The target is a HAD domain-containing protein from Pseudonocardiaceae, possibly a single domain of it.

Target sequence: MNTLVFLDIDGVLNPWAAQVCPPGYTEHRWRARKAWLSSAHGPALLALAERVDVELVWASSWAGDANVLAGKAIGLPPLRAVTFAGPHADTGPEWKFAAVGRFAYGRPLVWFDDDFDLRPGARERFLRRRDQPTLLVPVDPAVGLTQEHLDAVAG

Starting nanobody, numbered sequentially along the chain: EVQLVESGGGLVQAGGSLRLSCAASGSTGTIALMRWYRQAPGKQRELVASINFLGKTEYVDSVKGRFTISRDNAENTLYLQMNSLKPEDTAVYYCWDLQVDVGGTEYWGQGTQVTVSS

Folding the sequences together gives this model.
């Protein structure tokens, strides 16, 4: 496997900014978490992984809950996850870019997230440092991940 | 706002070469796929070549071995090197890209004329 596909949960798999739970999604509630998730996402992501020979990786603040809760709910097997040091580690001036960049060193990447411009200049600095093919896929947190996003990556 | 600007077209003798360029403005790290299309007089627009962000290429059979598509990811620039040109390559050539940051929207350039004389 050569290319990494990084997945956020909130805003990507969980369209938290929608007014109501969207069609095709189900509300999932756990002790400290609530999310709208679609069981269609797991199979679609696995199909992408077979078509383009990629590895799926969590890049979310959910830590261990990514696999145990979100991944299980949508039908994904356990995935590797980018580690962000401590609470709010993704709120520094480089946001998630530093950790994702270290995880993906020397490899092409695709990344689905809703917050690439959260920290001024961080996206541009990250892209300038990338020596491998890099595709950032912004997802509207009111809509979530769509088949159109997946098809654009597979193209 | 995304804009695609082609250049490099012109008049060339059969057997000659041209290099087309297409500069994409307003996008950073979000162009999944880029293509060249062409349209000859009285014909429908046809795909010539495509290249994805990983560098994987596809060509229509009539140009394989003669044309080479490439992209410069740092400058968001698409190229088409056209060698061994034939009169049947005469067409308006269009740049096209697929932008993932606006819901998977296609964008088209205005086109550049390529004329191959016998």
């Amino acid at each position: 496997m050569n290319t990494l596909v990084f997945l956020d949960i909130d805003g990507v798999l969980n369209p938290w900014a929608a007014q109501v739970c969207p069609p095709g999604y189900t509300e999932h509630r756990w002790r400290a978490r609530k999310a709208w998730l679609s069981s269609a996402h797991g199979p679609a992501l696995l199909a992408l992984a077979e078509r383009v020979d990629v590895e799926l990786v969590w890049a979310s603040s959910w830590a261990g809950d990514a696999n145990v809760l979100a991944g299980k709910a949508i039908g994904l097997p356990p995935l590797r996850a980018v580690t962000f040091a401590g609470p709010h580690a993704d709120t520094g001036p480089e946001w998630k870019f530093a950790a994702v960049g270290r995880f993906a060193y020397g490899r092409p990447l695709v990344w689905f997230d809703d917050d690439f411009d959260l920290r001024p200049g961080a996206r541009e600095r990250f892209l300038r440092r990338r020596d491998q093919p890099t595709l950032l896929v912004p997802v509207d947190p009111a809509v979530g991940l769509t088949q159109e996003h997946l098809d654009a990556v597979a193209g | 706002e995304v804009q695609l600007v082609e250049s490099g077209g012109g008049l060339v003798q059969a057997g000659g070469s041209l290099r087309l360029s297409c500069a994409a403005s307003g996008s950073t790290g979000t162009i999944a796929l880029m293509r060249w299309y062409r349209q000859a007089p009285g014909k429908q627009r046809e795909l010539v070549a495509s290249i994805n962000f990983l560098g994987k290429t596809e060509y229509v059979d009539s140009v394989k071995g003669r044309f080479t598509i490439s992209r410069d990811n740092a400058e968001n620039t698409l190229y088409l090197q056209m060698n061994s040109l034939k009169p049947e390559d005469t067409a308006v050539y269009y740049c096209w890209d697929l932008q993932v940051d606006v819901g998977g929207t296609e964008y088209w350039g205005q086109g550049t004329q390529v004329t191959v004389s016998s």

All structures and binding outcomes here are computed predictions, and none comes from an assay.

## Trial 1: G29I and F53V

The binder's Gly29, in CDR1, forms a backbone-to-backbone hydrogen bond with the target's Leu136, while Phe53, in CDR2, rests against target Val110, Pro133 and Leu135. Together, G29I and F53V are predicted to destabilize the complex severely. The model cannot place the variant reliably. Valine may be too small to cover that hydrophobic patch, but either mutation could be responsible.

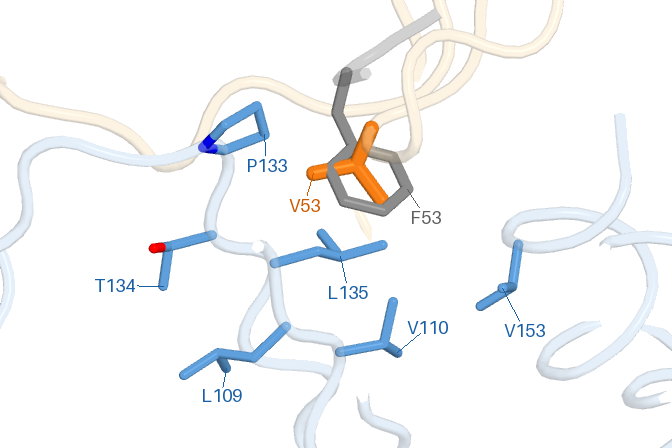
F53V near target Val110, Pro133 and Leu135, with the old side chain gray, the new one orange and target residues blue. In every panel, a dashed line is a polar contact in that particular model; the text goes by what most predictions agree on, which may be fewer bonds.

## Trial 2: T28R

T28R changes a CDR1 threonine whose backbone hydrogen-bonds to the target's Arg123. Predicted binding is about the same, so the starting design stays. Arg28 only grazes Arg123. Binder Thr30 trades target Pro138 for Leu127 and Leu135, and bonds to the Leu136 backbone as Gly29 lets go. These gains and losses probably cancel.

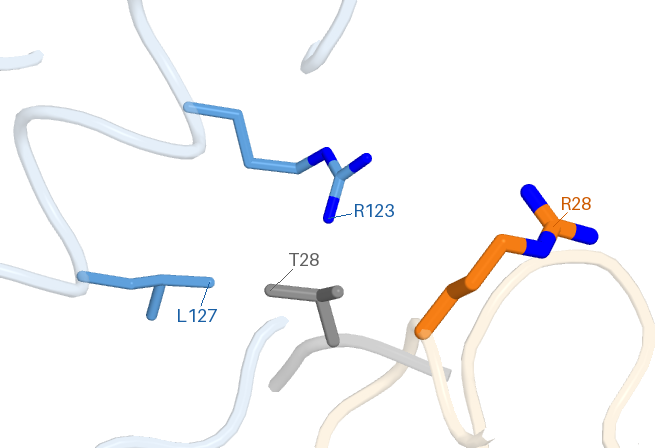
T28R with target Arg123 and Leu127.

## Trial 3: I31F and F53I

I31F enlarges a CDR1 residue that just brushes target Leu135, and F53I replaces the ring lying on target Val110, Pro133 and Leu135. By the model, this variant is far less likely to bind. No dependable binding geometry emerges. The hydrophobic patch may need a broad ring, though crowding by Phe31 is also possible.

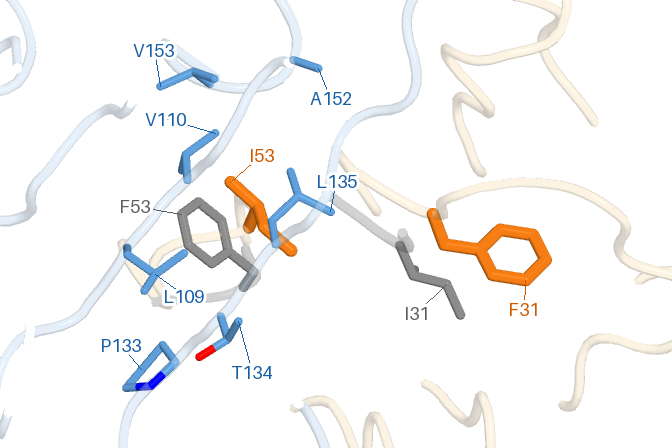
F53I and I31F near target Val110, Pro133, Leu135 and Ala152.

## Trial 4: D101G

Asp101, in the binder's CDR3, has only a marginal contact with target Pro138. D101G is predicted to stabilize the complex, and the variant becomes the best design so far. The Gly101 backbone now hydrogen-bonds to His149 on a target helix. Glycine's flexibility probably lets the loop reach this partner, and removing a little-used charge may also help.

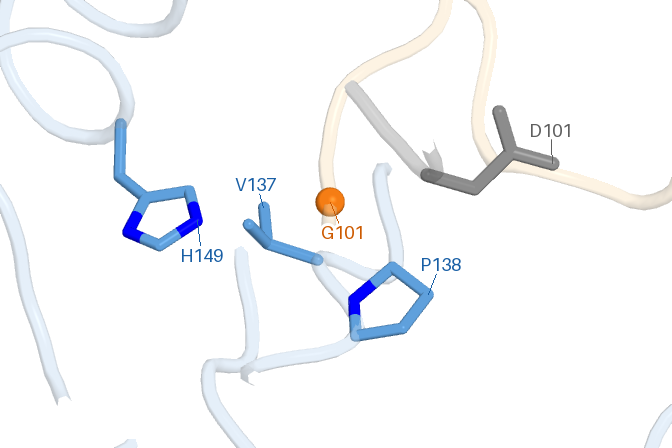
D101G with target Val137, Pro138 and His149.

## Trial 5: I31D and A32D

In CDR1, Ile31 lightly touches target Leu135, and Ala32 sits against target Leu135 and Ala152. With I31D and A32D, predicted binding is much weaker than for the best design so far. The binder's position becomes uncertain. Pressing carboxylates against nonpolar side chains would strip away their water without compensation, a plausible cause that cannot be pinned on either mutation alone.

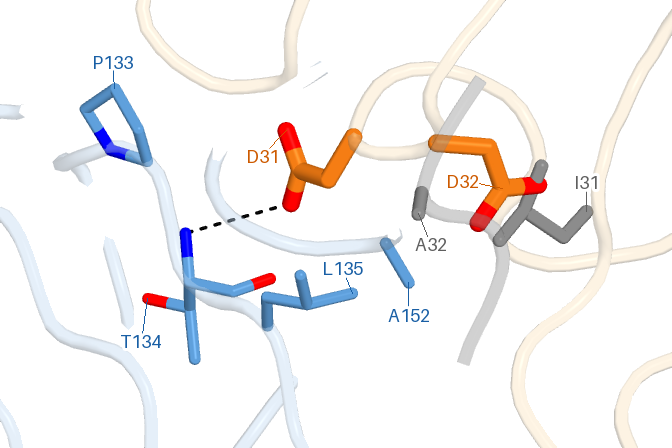
A32D and I31D near target Leu135 and Ala152.

## Trial 6: G29Y and G101R

G29Y and G101R replace two binder glycines whose backbones bond to target Leu136 and His149, respectively. The pair is predicted to destabilize the complex and is dropped. Both hydrogen bonds disappear. Tyr29 meets target Pro138, which binder Thr30 no longer touches, and Arg101 hardly reaches that proline. Large side chains may keep these loops from approaching closely, though their separate effects are unknown.

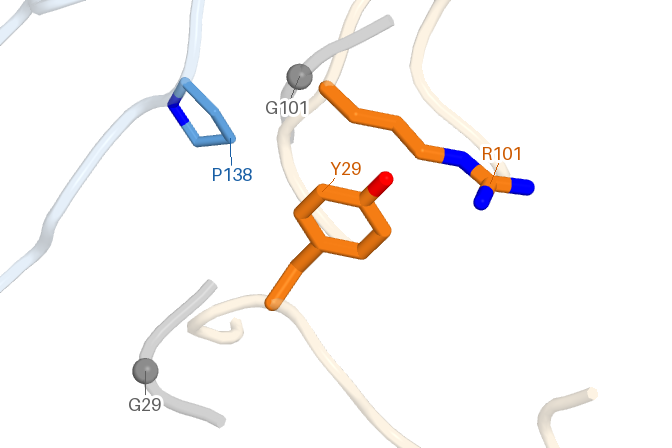
G29Y and G101R near target Pro138, with the old binder superimposed on the new pose.

## Trial 7: G29I

G29I now comes alone, at the glycine bonded to the backbone of target Leu136. The model rates the variant less likely to bind. Ile29 loses that bond and contacts target Pro138, while binder Thr30 moves from Pro138 to Leu135 and binder Val100 loses Leu135. A side chain here seems to shift CDR1 out of its favored alignment with the target strand.

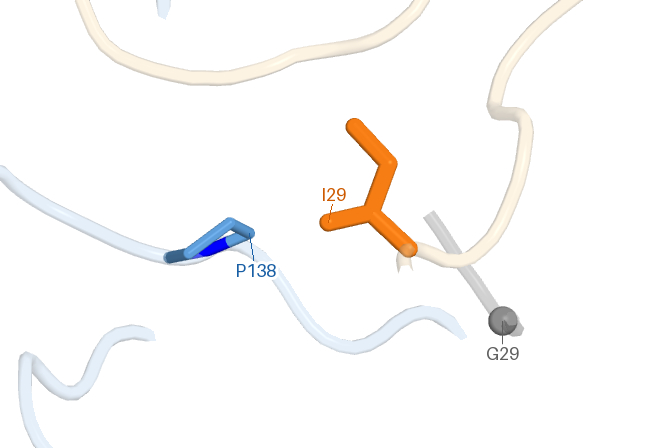
G29I near target Pro138, with the old binder overlaid on the new pose.

## Trial 8: F53Q

F53Q puts a polar amide in place of the binder's ring on target Val110, Pro133 and Leu135. Predicted binding weakens sharply. The model finds no reliable arrangement for the complex. This single mutation marks Phe53 as a likely anchor, probably because its broad nonpolar face covers the patch in a way glutamine cannot.

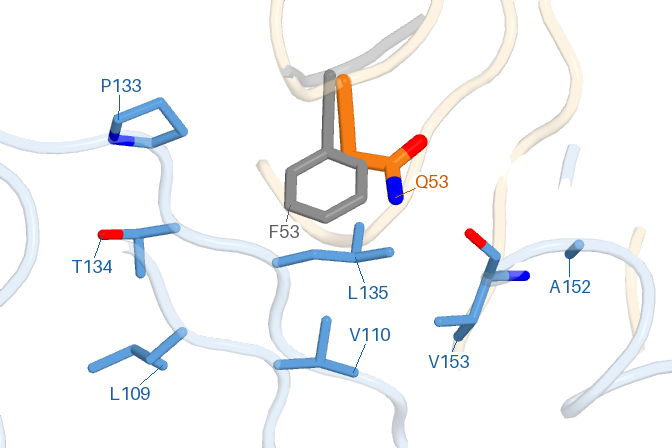
F53Q near target Val110, Pro133 and Leu135, with the variant superimposed on the earlier design's pose.

## Trial 9: L33I

Leu33, in the binder's CDR1, has no consistent contact with the target. L33I makes the design more likely to bind, by the model, and joins D101G in the best design so far. Ile33 touches Gly155, the last residue of the target chain, and binder Asn52 gains a hydrogen bond to that glycine's backbone. Branching closer to the backbone may give a better fit at the same size.

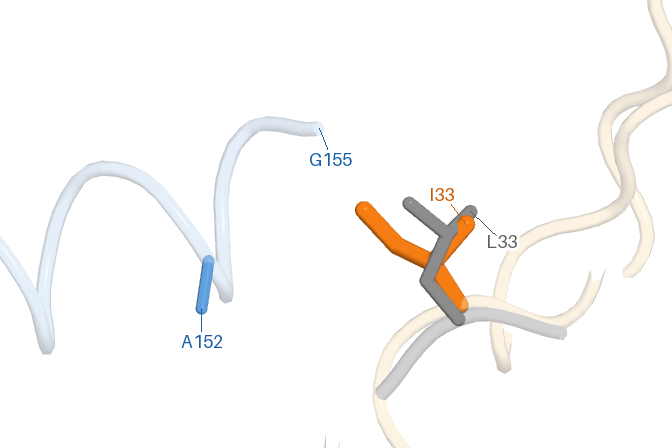
L33I with target Ala152 and Gly155.

## Trial 10: T30D

T30D introduces a charge where the binder's Thr30 leans on target Pro138. The mutation is predicted to destabilize the complex. Asp30 contacts target Leu135 and bonds to the Leu136 backbone, and binder Phe53 gains target Thr134. However, the binder loses its Gly29 and Gly101 hydrogen bonds and the contact between Thr28 and target Arg123. A carboxylate beside these leucines probably unsettles more than it adds.

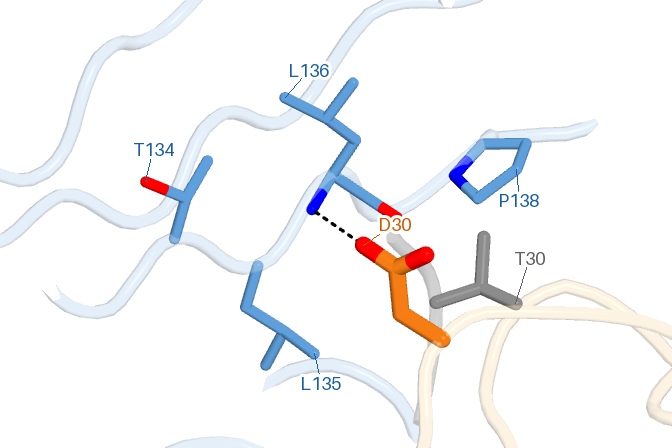
T30D with target Leu135, Leu136 and Pro138.

## Trial 11: G29S and F53I

G29S adds a small side chain at the binder's backbone link to target Leu136, and F53I removes the ring from target Val110, Pro133 and Leu135. This combination is far less likely to bind, according to the model. Its placement is unreliable, as with every earlier variant lacking Phe53. That points to the missing ring, although serine's share cannot be separated.

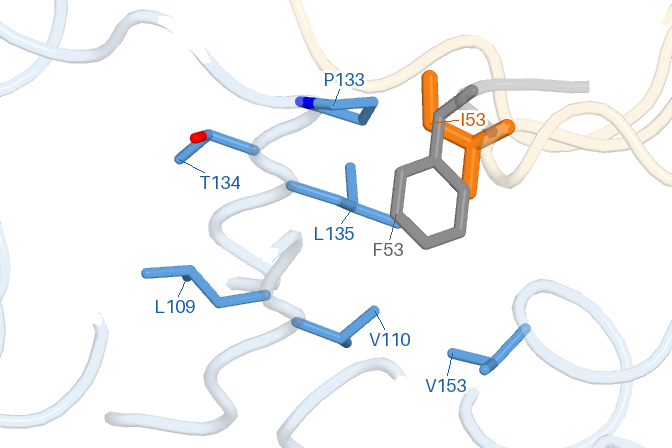
F53I near target Val110, Pro133 and Leu135.

## Trial 12: I33F

I33F enlarges the binder residue that touches target Gly155. Predicted binding becomes much weaker, so Ile33 stays. Phe33 still reaches Gly155, but binder Ala32 loses target Leu135, and the hydrogen bonds from Asn52 to target Gly155 and from Gly101 to target His149 vanish. The ring is probably too bulky and props the surfaces apart.

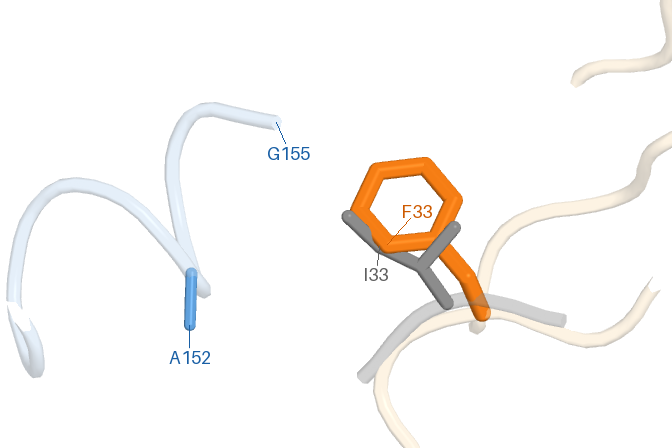
I33F with target Ala152 and Gly155.

## Trial 13: V102Y and G103P

In CDR3, Val102 contacts target Asp140, and Gly103 has no stable partner. V102Y and G103P together are predicted to stabilize the complex, and both enter the best design so far. Tyr102 spreads across target Pro138, Val139 and Asp140, although binder Leu54 loses target Pro133 and binder Leu98 loosens from target Ala152. Pro103 makes no lasting target contact. The tyrosine's larger surface may explain the gain, or proline may stiffen the loop; neither is tested alone.

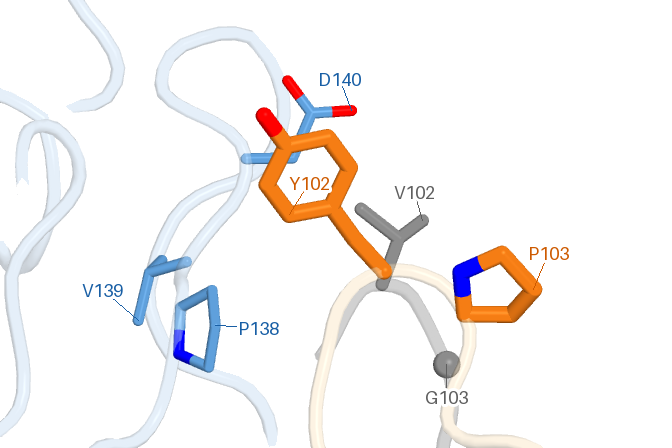
V102Y and G103P with target Pro138, Val139 and Asp140.

## Trial 14: T30S

T30S trims a methyl group from the binder threonine that meets target Pro138. Predicted binding is essentially unchanged, and Thr30 is retained. Ser30 hydrogen-bonds to the target's Leu136 backbone instead, while binder Thr28 loses target Arg123. The new polar contact appears to offset the lost packing.

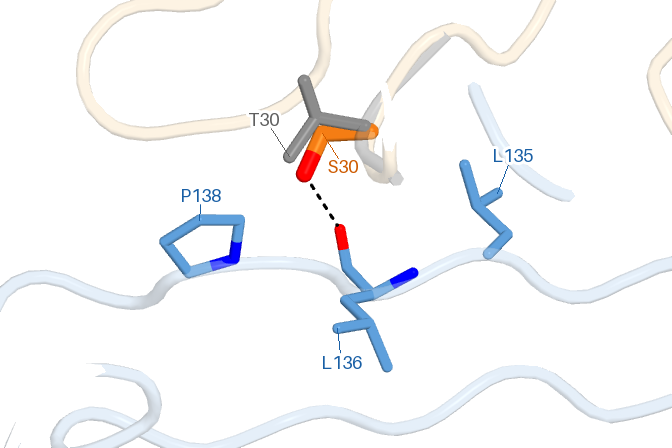
T30S with target Leu135, Leu136 and Pro138.

## Trial 15: G29T

G29T places a small, branched side chain on the binder glycine paired with target Leu136. By the model, the variant is less likely to bind. Thr29 has no persistent target contact, and binder Thr28 loses target Arg123, although binder Leu98 regains target Ala152. Like isoleucine and tyrosine, threonine gives up the backbone bond, suggesting that this spot needs glycine's size or flexibility.

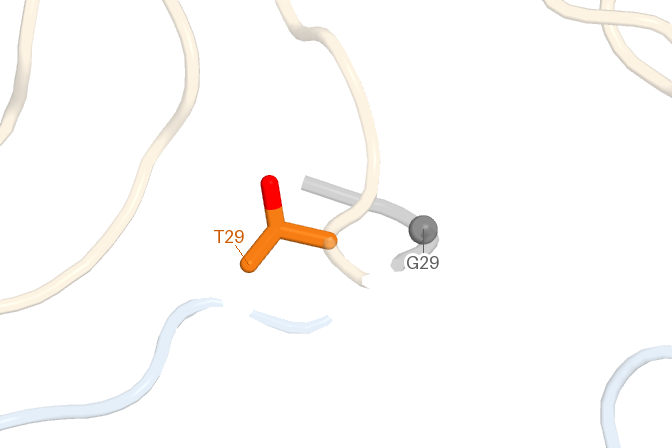
G29T with the old binder overlaid on the new pose and no target residue close enough to draw.

## Trial 16: N52E

N52E lengthens and charges the CDR2 residue that sits against target Gly155. It is predicted to destabilize the complex greatly. Glu52 touches target Ala154 and bonds to the Gly155 backbone. Binder Phe53 gains target Thr134, and binder Leu54 swaps target Pro108 for Val52 and Val153. Meanwhile, binder Thr28 loses target Arg123 and binder Val100 loses target Leu135. The longer acid may displace the binder, though the contacts do not fully explain so large a drop.

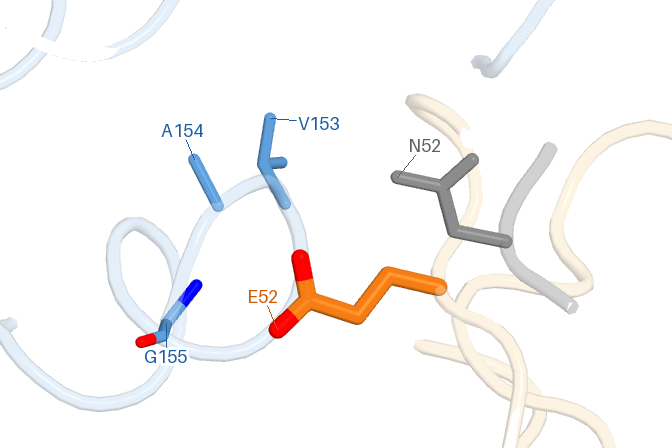
N52E with target Val153, Ala154 and Gly155.

## Trial 17: T30F

T30F puts an aromatic ring where the binder's Thr30 touches target Pro138. The model finds the variant about as likely to bind, so threonine stays. Phe30 contacts target Arg123, Leu136 and Pro138, while binder Thr28 loses Arg123. The position evidently has room, but the ring may largely take over a contact its neighbor was making.

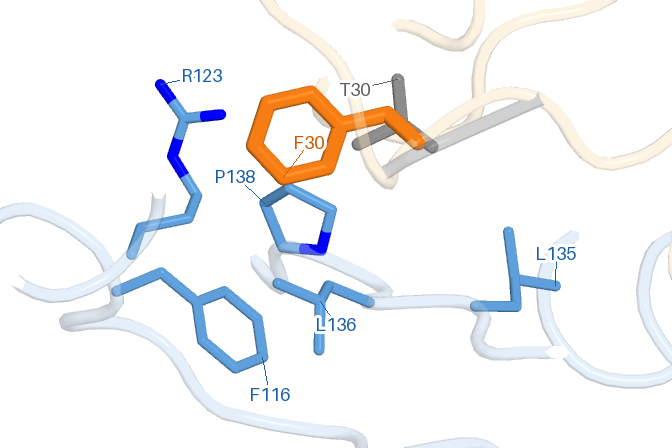
T30F with target Phe116, Arg123, Leu136 and Pro138.

## Trial 18: L98G

L98G removes a CDR3 side chain that by now only skims target Ala152. Predicted binding is weaker, and the mutation is dropped. Gly98 makes no regular target contact. Binder Val100 gains target Ala152 as binder Ala32 loses it, Gly101 loses its bond to target His149, and Tyr102 exchanges packing against target Pro138 for a backbone hydrogen bond. Leu98 probably supports the shape of the loop despite touching the target so little.

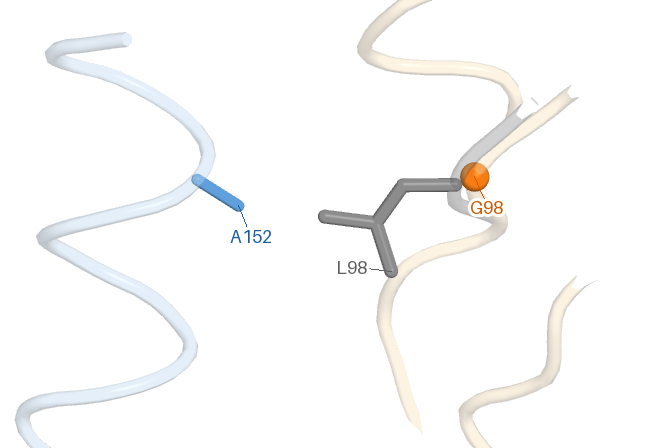
L98G with target Ala152.

## The final design

The best design overall comes from trial 13 and carries L33I, D101G, V102Y and G103P. Its predicted binding is much stronger than that of the starting nanobody, and its interface is modelled with confidence.

Final sequence: EVQLVESGGGLVQAGGSLRLSCAASGSTGTIAIMRWYRQAPGKQRELVASINFLGKTEYVDSVKGRFTISRDNAENTLYLQMNSLKPEDTAVYYCWDLQVGYPGTEYWGQGTQVTVSS

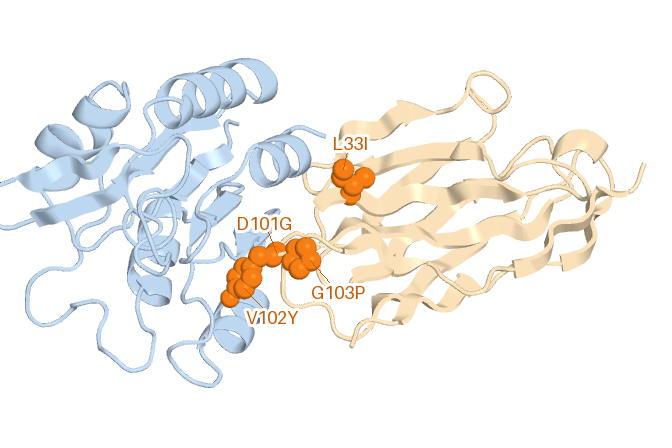
The final complex, with the target pale blue, the binder pale orange and the side chains that differ from the start as orange spheres.

## What the predictions favor

The predictions favor nonpolar coverage of the target surface around Leu135. Binder Phe53 lies on target Val110, Pro133 and Leu135, and every variant without it fares far worse. Around it, binder Ala32 meets target Leu135 and Ala152, Val100 meets target Leu135 and Val137, and Leu54 meets target Pro108.

Glycine is favored at binder positions 29 and 101, where the backbone bonds to target Leu136 and His149. Tyr102, covering target Pro138 through Asp140, is favored in combination with Pro103, and Leu98 is worth keeping as likely loop support. Near target Gly155, the model prefers neutral Asn52 and a compact isoleucine at binder position 33, although Ile33's direct contact is not evident in the final complex.

Binder positions 28 and 30 are more forgiving: arginine at 28 and serine or phenylalanine at 30 change little. The predictions argue against replacing Phe53, adding a side chain at 29, placing a ring at 33, or introducing acids at 30, at 52, or at 31 and 32 together.